Client: A phenylalanine sits on a strand in the middle of this site, on an SGNH hydrolase-type esterase domain-containing protein from Micrococcales. How does my nanobody meet it?

The target: MWDEWLPEYHVVNRGIGGETAAQVLERIDSVAYDPAAVFLLIGTNDLTLGYSIESITENVEKIIERVKELAPGAPIHVQSVMPRGPRWRQTVLRLNAAVSQVARRTGVQYIDLWPALEGVDGALKRNYTMDDLHLTGAGYRAWVEVLRPIMATVRRA

The starting nanobody: QVQLQESGGGLVQAGGSLRLSCAASGTSDWGSIEGWYRQAPGKEREFVAAIDPDGFTFYADSVKGRFTISRDNAKNTVYLQMNSLKPEDTAVYYCAVFEFYFFIIFFSLYWGQGTQVTVSS

Folding the sequences together gives this model.
Amino acid sequence: MWDEWLPEYHVVNRGIGGETAAQVLERIDSVAYDPAAVFLLIGTNDLTLGYSIESITENVEKIIERVKELAPGAPIHVQSVMPRGPRWRQTVLRLNAAVSQVARRTGVQYIDLWPALEGVDGALKRNYTMDDLHLTGAGYRAWVEVLRPIMATVRRA
Amino acid sequence: QVQLQESGGGLVQAGGSLRLSCAASGTSDWGSIEGWYRQAPGKEREFVAAIDPDGFTFYADSVKGRFTISRDNAKNTVYLQMNSLKPEDTAVYYCAVFEFYFFIIFFSLYWGQGTQVTVSS
């Protein structure tokens, strides 16, 4: 219904799938080998399901270590969990601080998405979401704009 | 395994046009963003243009209005139409494919080999 009324929202499921960090870890071996770089954004569904920040970041670290084995030499970029509604602000920021620390410990790159995506009080900008979680087409495009200059720095492996 | 085959580069006089092509194979069912970056001698590689799975396009400010990215889904080929070329457009142009896995949760970047574009004054 919403997609019919606001055509820019007809791609609302483009953003985040339903996977937890543990589920991604279980499936990570299906990643194609020999890429120039790898990008990961995970954790928001874990928060929804009540997993602790410690549990989430432990699994993120395991994912990173497995990717290093599967795609040796490819730089890995871990992205901040995107803004959600205001009640999630503190929790998401704490998760992102912990994920940033995992990135530093494991020697991988960290991408902060918040300057481009945050509207008011830890929420996504209004036109980037219909439900404070999933990106509209406009939100997706803002995310791509953050990534495109970073991608320019990636060399062939 | 994603494989990229570029073509269409060459030498052209300022004000002229070229059309670059990038044929992709081995892509996933999750979709991809396809695009072009360029690198001039002694400079950092920079973004030129991209097209997403829904056909929405992105351009660097320096090429807006002169370059057009498009895709032929039947041929799995992305095109960059470059009009009103300037000597500043001289660079090696690289096809880039960002292959998604699990929507945006995980994705991998692949580069083509590059094709030289030279714009003479």

Consultant: That is target Phe39, with both chains numbered sequentially rather than by an antibody scheme. The binder's CDR3 runs alongside it, making backbone hydrogen bonds to target Ala36, Ala37, Phe39 and Leu41. CDR1, CDR2 and framework residues rest against the target's C-terminal helix. The structures and effects on binding all come from a prediction model, so they are presumably sensible guesses, but none is measured.

Client: Each trial is compared with the current lead, initially this design. What does F98H do?

Consultant: It is predicted to weaken binding. Binder Phe98, in CDR3, lies against target Met151, and with histidine there the complex cannot be placed reliably. A more polar ring probably suits that greasy methionine less well.

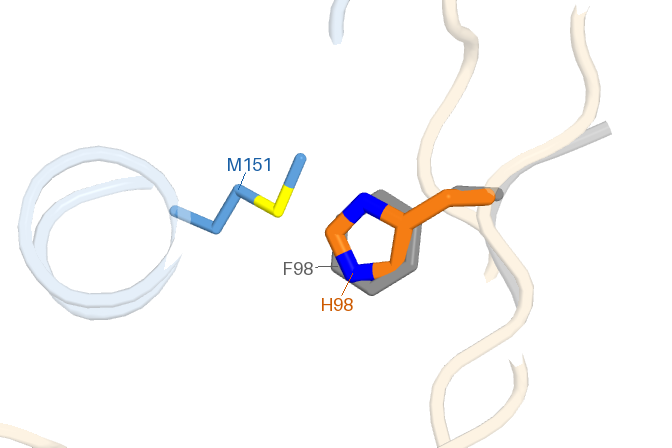
F98H laid onto the earlier pose beside target Met151, with the old side chain gray, the new one orange and the target blue. In every panel, a dashed line is a polar contact in that particular model; a bond that most other predictions lack is treated as absent in the text.

Client: And S108N?

Consultant: S108N is superior by the score and becomes the current lead. Binder Ser108 touches target Pro35. Asparagine keeps that contact and adds a hydrogen bond to the backbone of target Val31, so its longer reach may be what helps. Elsewhere, binder Asp54 loses its salt bridge to target Arg14 and sits near the like-charged Glu8.

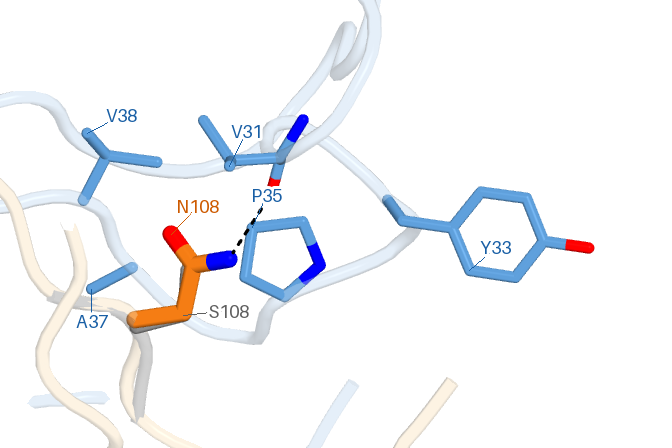
S108N with target Val31, Tyr33 and Pro35.

Client: What happens with F102G?

Consultant: Binding is predicted to weaken greatly. Binder Phe102 spreads across target Glu19, Val24, Arg27 and Val31, and the glycine variant has no dependable pose. Removing the ring gives up that packing and probably makes CDR3 floppier too.

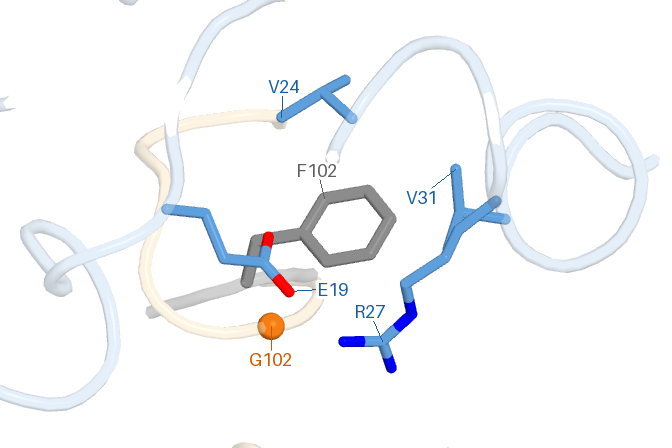
F102G with target Glu19, Val24, Arg27 and Val31.

Client: How does F107K fare?

Consultant: It is far inferior by the score. Binder Phe107 pairs its backbone with target Phe39 while its ring nestles among Phe39, Trp143 and Leu147. With lysine, the binding arrangement is uncertain. The likely cost is burying a charge among hydrophobic side chains.

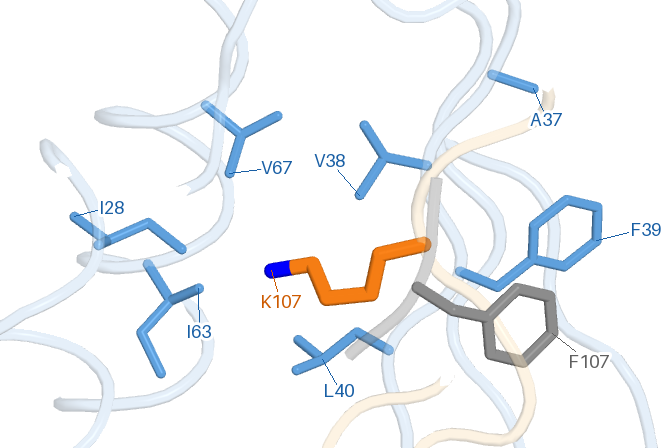
F107K overlaid on the earlier pose, with target Val38, Phe39 and Leu40.

Client: What about L109P?

Consultant: A large weakening of binding is predicted. Binder Leu109 makes backbone hydrogen bonds with target Ala36 and Ala37, and its side chain meets Ala37 and Val154. No trustworthy pose emerges for proline, which lacks an amide hydrogen and restricts the backbone, so it would be expected to disrupt the strand pairing.

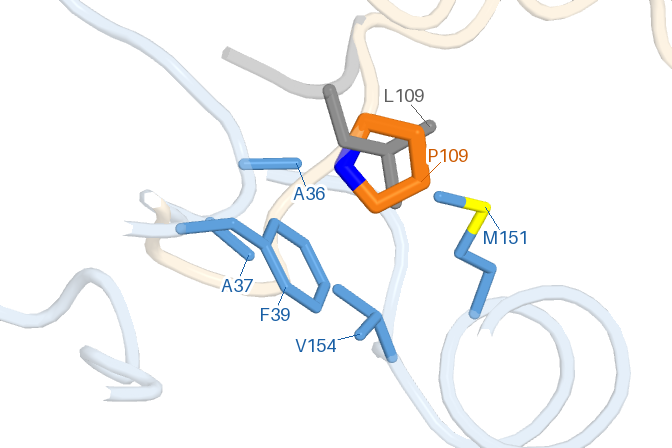
L109P overlaid on the earlier pose, with target Ala36, Ala37 and Val154.

Client: And L109R, at the same position?

Consultant: That is also far inferior by the score. Arginine could in principle keep leucine's backbone bonds, yet its placement is unresolved. I infer that the side chain matters too, with a long, charged group fitting poorly by target Ala37 and Val154.

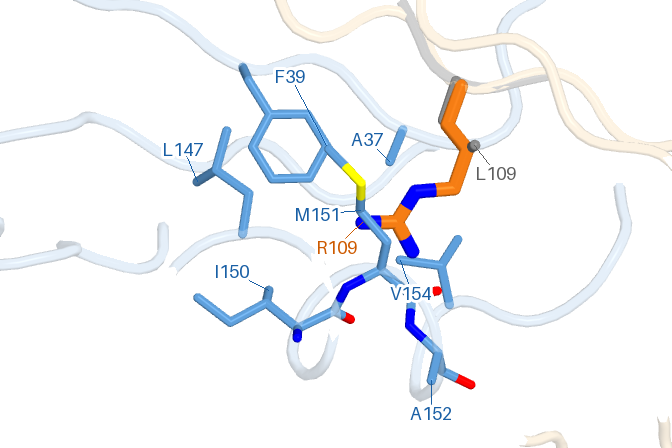
L109R overlaid on the earlier pose, with target Ala37, Met151 and Val154.

Client: What does N108D do?

Consultant: It is predicted to weaken binding sharply. Binder Asn108 hydrogen-bonds to the backbone of target Val31, whereas the aspartate variant cannot be positioned with confidence. Aspartate has nearly the same shape, but its side chain is charged and cannot donate a hydrogen bond. Since serine also serves here, though less well than asparagine, the charge may be the larger problem.

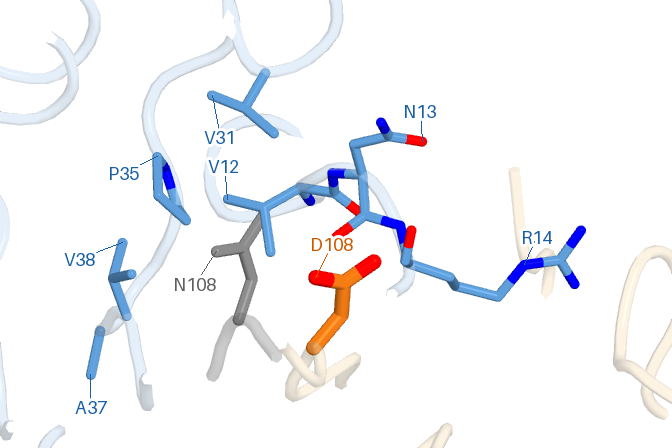
N108D with target Val31, Pro35 and Ala37.

Client: How about F100M/Y101H?

Consultant: The pair is inferior by the score. Binder Phe100 rests on target Trp143, while methionine only grazes Tyr140. At binder position 101, histidine keeps tyrosine's contact with target Val31. Gains elsewhere, including the restored salt bridge from binder Asp54 to target Arg14, do not compensate. Lost aromatic packing is a plausible cause, but neither mutation is tested alone.

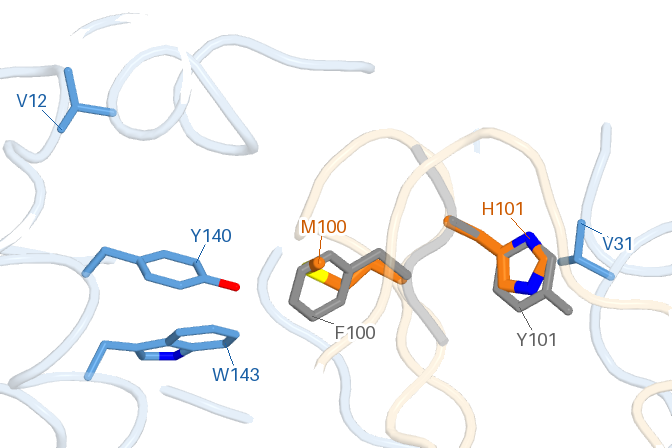
F100M/Y101H with target Val31, Tyr140 and Trp143.

Client: What comes of F107E?

Consultant: Predicted binding is much weaker. The binder ring that meets target Phe39, Trp143 and Leu147 is gone, and no convincing pose remains. With both lysine and glutamate faring badly, this patch appears to reject charge of either sign.

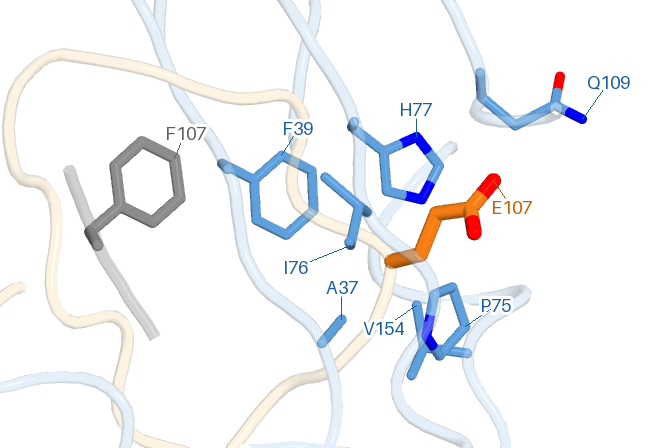
F107E overlaid on the earlier pose, with target Ala37, Phe39 and Val154.

Client: And F103N?

Consultant: By the score, it is far inferior. Binder Phe103 only brushes target Arg14, Gly18 and Glu19, and asparagine settles against Arg14. The contacts do not explain so large a drop.

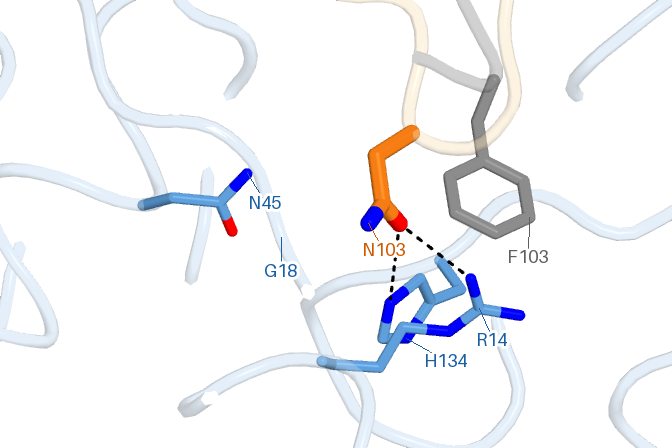
F103N, with the old binder laid onto the new pose, near target Arg14 and Gly18.

Client: What does F103T give?

Consultant: It is predicted to weaken binding, though less severely. Threonine contacts target Arg14 and Gly17 and hydrogen-bonds to the Gly17 backbone, while binder Ile33 loses touch with target Val144. Both smaller polar replacements trail phenylalanine, perhaps because the ring helps shape the loop. An added hydrogen bond does not guarantee a better design.

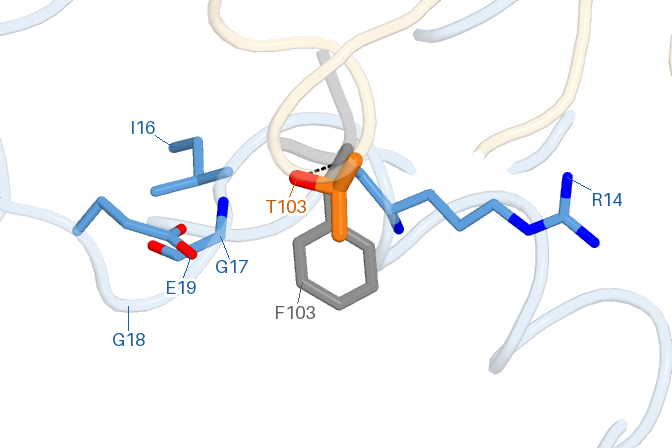
F103T with target Arg14, Gly17 and Glu19.

Client: What is the result of D52R/L109V?

Consultant: The combination is far inferior by the score. In the current lead, binder Asp52 in CDR2 lies against target Tyr140, and binder Leu109 against target Ala37 and Val154. The variant has no reliable pose. Arginine reverses a charge and adds bulk, while valine shortens a hydrophobic side chain, and either could be responsible.

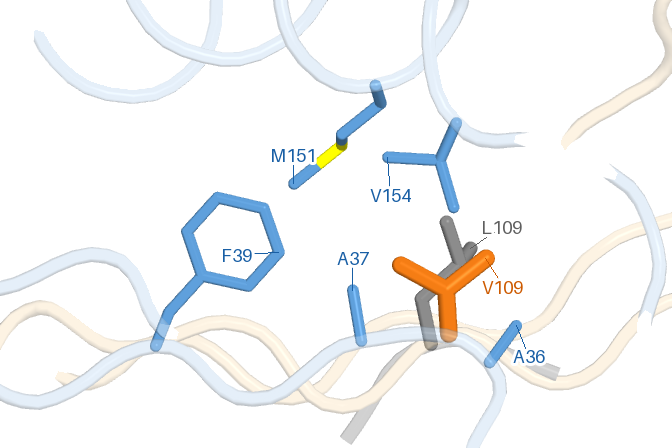
L109V overlaid on the earlier pose, with target Ala37, Phe39 and Val154.

Client: And I105S/F107M?

Consultant: Together they are predicted to strengthen binding, and both join Asn108 in the current lead. Binder Ser105 gives up isoleucine's packing against target Glu19 and Ile42 but keeps the backbone bond to Leu41. Binder Met107 retains the backbone pairing with target Phe39 and the contacts with Phe39 and Trp143, losing Leu147. Binder Gln1 also gains a hydrogen bond to the backbone of target Tyr33.

A small residue at 105 and a flexible hydrophobic one at 107 may let the strand settle more comfortably, but the credit cannot be divided.

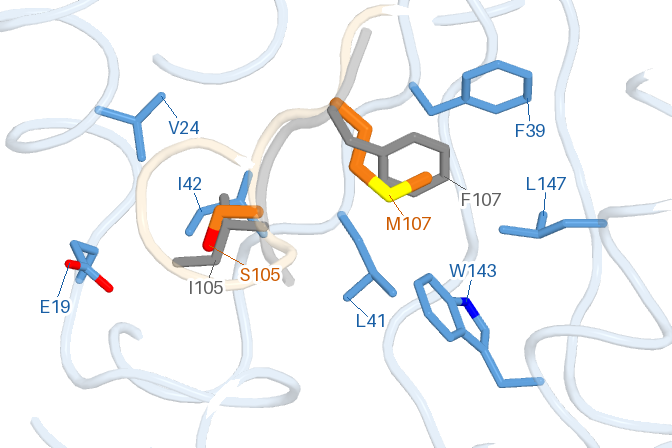
I105S/F107M with target Glu19, Phe39, Leu41, Ile42 and Trp143.

Client: How does I104L/L109I turn out?

Consultant: It comes out far inferior by the score. Binder Leu104 keeps isoleucine's contacts with target Gly15 and Trp143 and adds Arg14. Binder Ile109 keeps the backbone bonds but trades target Val154 for Phe39 and Met151. Meanwhile, binder Phe98 loses target Phe39, and binder Met107 loses target Trp143. Altered branching may displace these neighbours, though which mutation matters more is unclear.

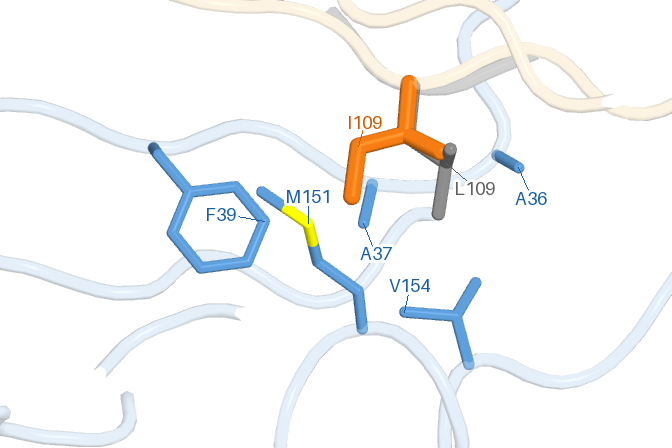
L109I with target Ala37, Phe39, Met151 and Val154.

Client: What about L109M?

Consultant: Predicted binding is essentially unchanged, so the current lead keeps leucine. Methionine preserves the backbone bonds and the packing against target Ala37 and Val154, and also reaches Phe39 and Met151. A flexible hydrophobic chain seems acceptable here, although its extra contacts bring no clear benefit.

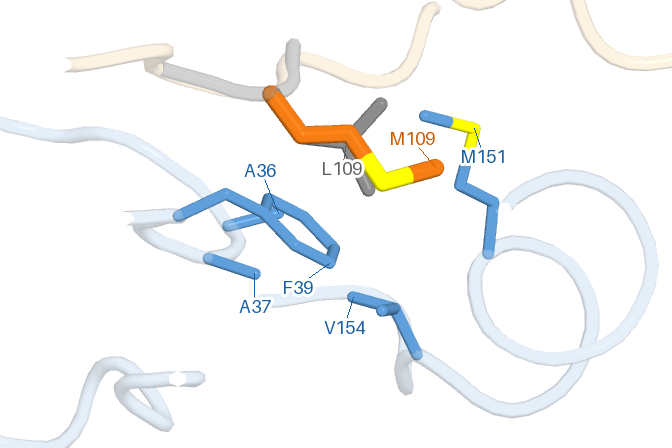
L109M with target Ala37, Phe39, Met151 and Val154.

Client: And I33M/L109T?

Consultant: This pair is predicted to weaken binding considerably. Binder Ile33, in CDR1, only skims target Tyr140 and Val144, while binder Leu109 sits in the paired strand. The variant's placement is too uncertain to read. Short, polar threonine may be a poor match for target Ala37 and Val154, but a cost from I33M cannot be excluded.

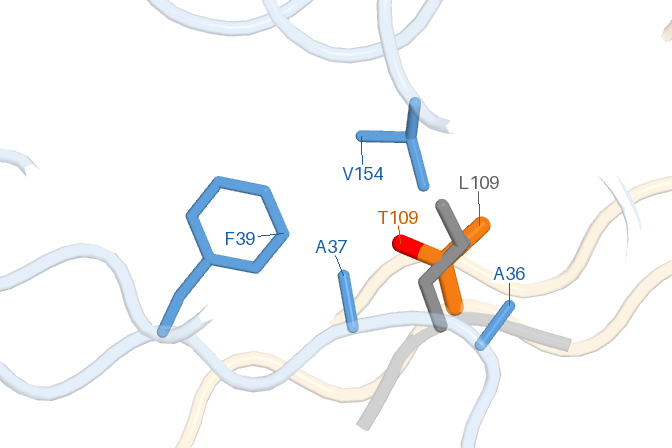
L109T overlaid on the earlier pose, with target Ala36, Ala37 and Val154.

Client: What does S105F/L109M do?

Consultant: It is far inferior by the score. Binder Phe105 keeps serine's backbone bond to target Leu41 and adds packing against Ile16, Glu19 and Ile42. Binder Met109 holds leucine's contacts and adds target Met151. Because L109M alone makes little difference, suspicion falls on S105F. Its ring may be too bulky for this spot, despite touching more of the target.

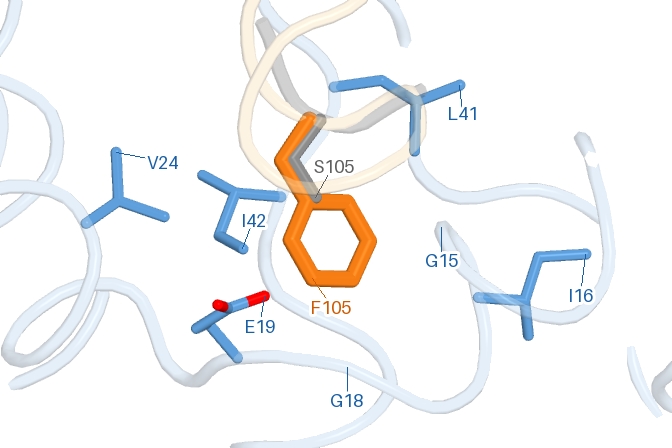
S105F with target Ile16, Glu19, Leu41 and Ile42.

Client: How does F98L fare?

Consultant: F98L is predicted to strengthen binding and is carried into the current lead. Binder Leu98 touches target Phe39 and Met151, just as phenylalanine does. Nearby, binder Leu109 now reaches target Met151, and binder Trp111 gains a hydrogen bond to the backbone of target Val154 and contact with Arg156, although binder Gln1 loses its hydrogen bond. Leucine may leave its neighbours room to close in while, unlike histidine, keeping the patch nonpolar.

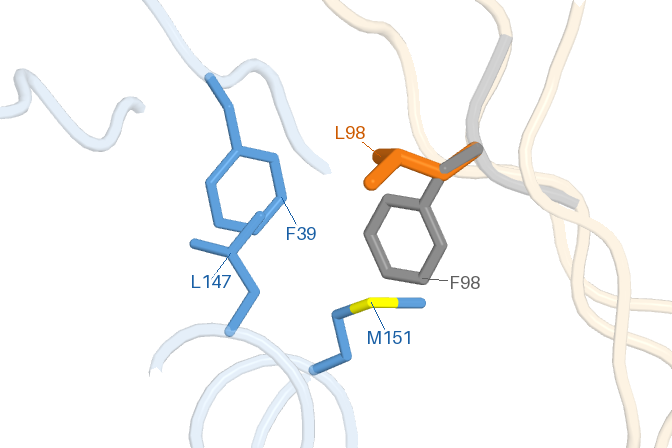
F98L with target Phe39, Leu147 and Met151.

Client: Which design is best overall?

Consultant: The one carrying F98L/I105S/F107M/S108N. It is far superior to the start by the score, and its interface is predicted with confidence.

Its sequence: QVQLQESGGGLVQAGGSLRLSCAASGTSDWGSIEGWYRQAPGKEREFVAAIDPDGFTFYADSVKGRFTISRDNAKNTVYLQMNSLKPEDTAVYYCAVLEFYFFISFMNLYWGQGTQVTVSS

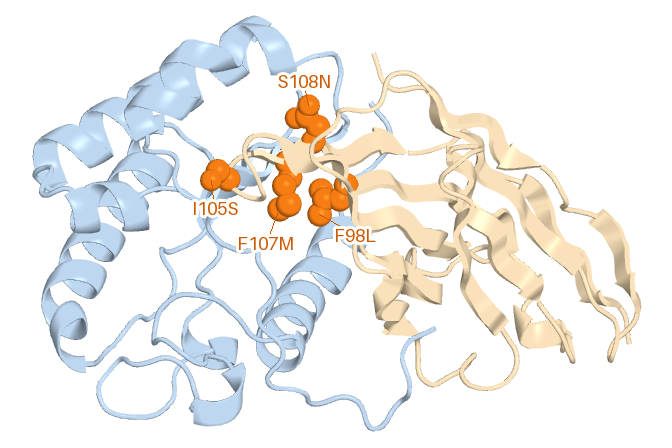
The whole final complex, with the target pale blue, the binder pale orange and the side chains that differ from the start as orange spheres.

Client: So what does this target want from a binder?

Consultant: The predictions favor a CDR3 that pairs with the target's strand from Ala36 to Leu41, through the backbones of binder positions 105, 107 and 109. Along that stretch, they prefer serine at 105 combined with methionine at 107, a neutral hydrogen-bonding asparagine at 108, and leucine or methionine at 109. Leucine at binder position 98 suits target Phe39 and Met151.

They also favor keeping binder Phe102 over target Val24 and Val31, and binder Phe103 despite its light contact. Binder Phe106 against target Ile28 and Val38, and binder Tyr37, Phe47, Phe56 and Phe58 along the helix, help carry the modelled interface, though no trial varies them.

The things to avoid are charge at binder positions 107 to 109, proline in the paired strand, polar replacements at 98 or 103, glycine at 102 and probably a bulky ring at 105.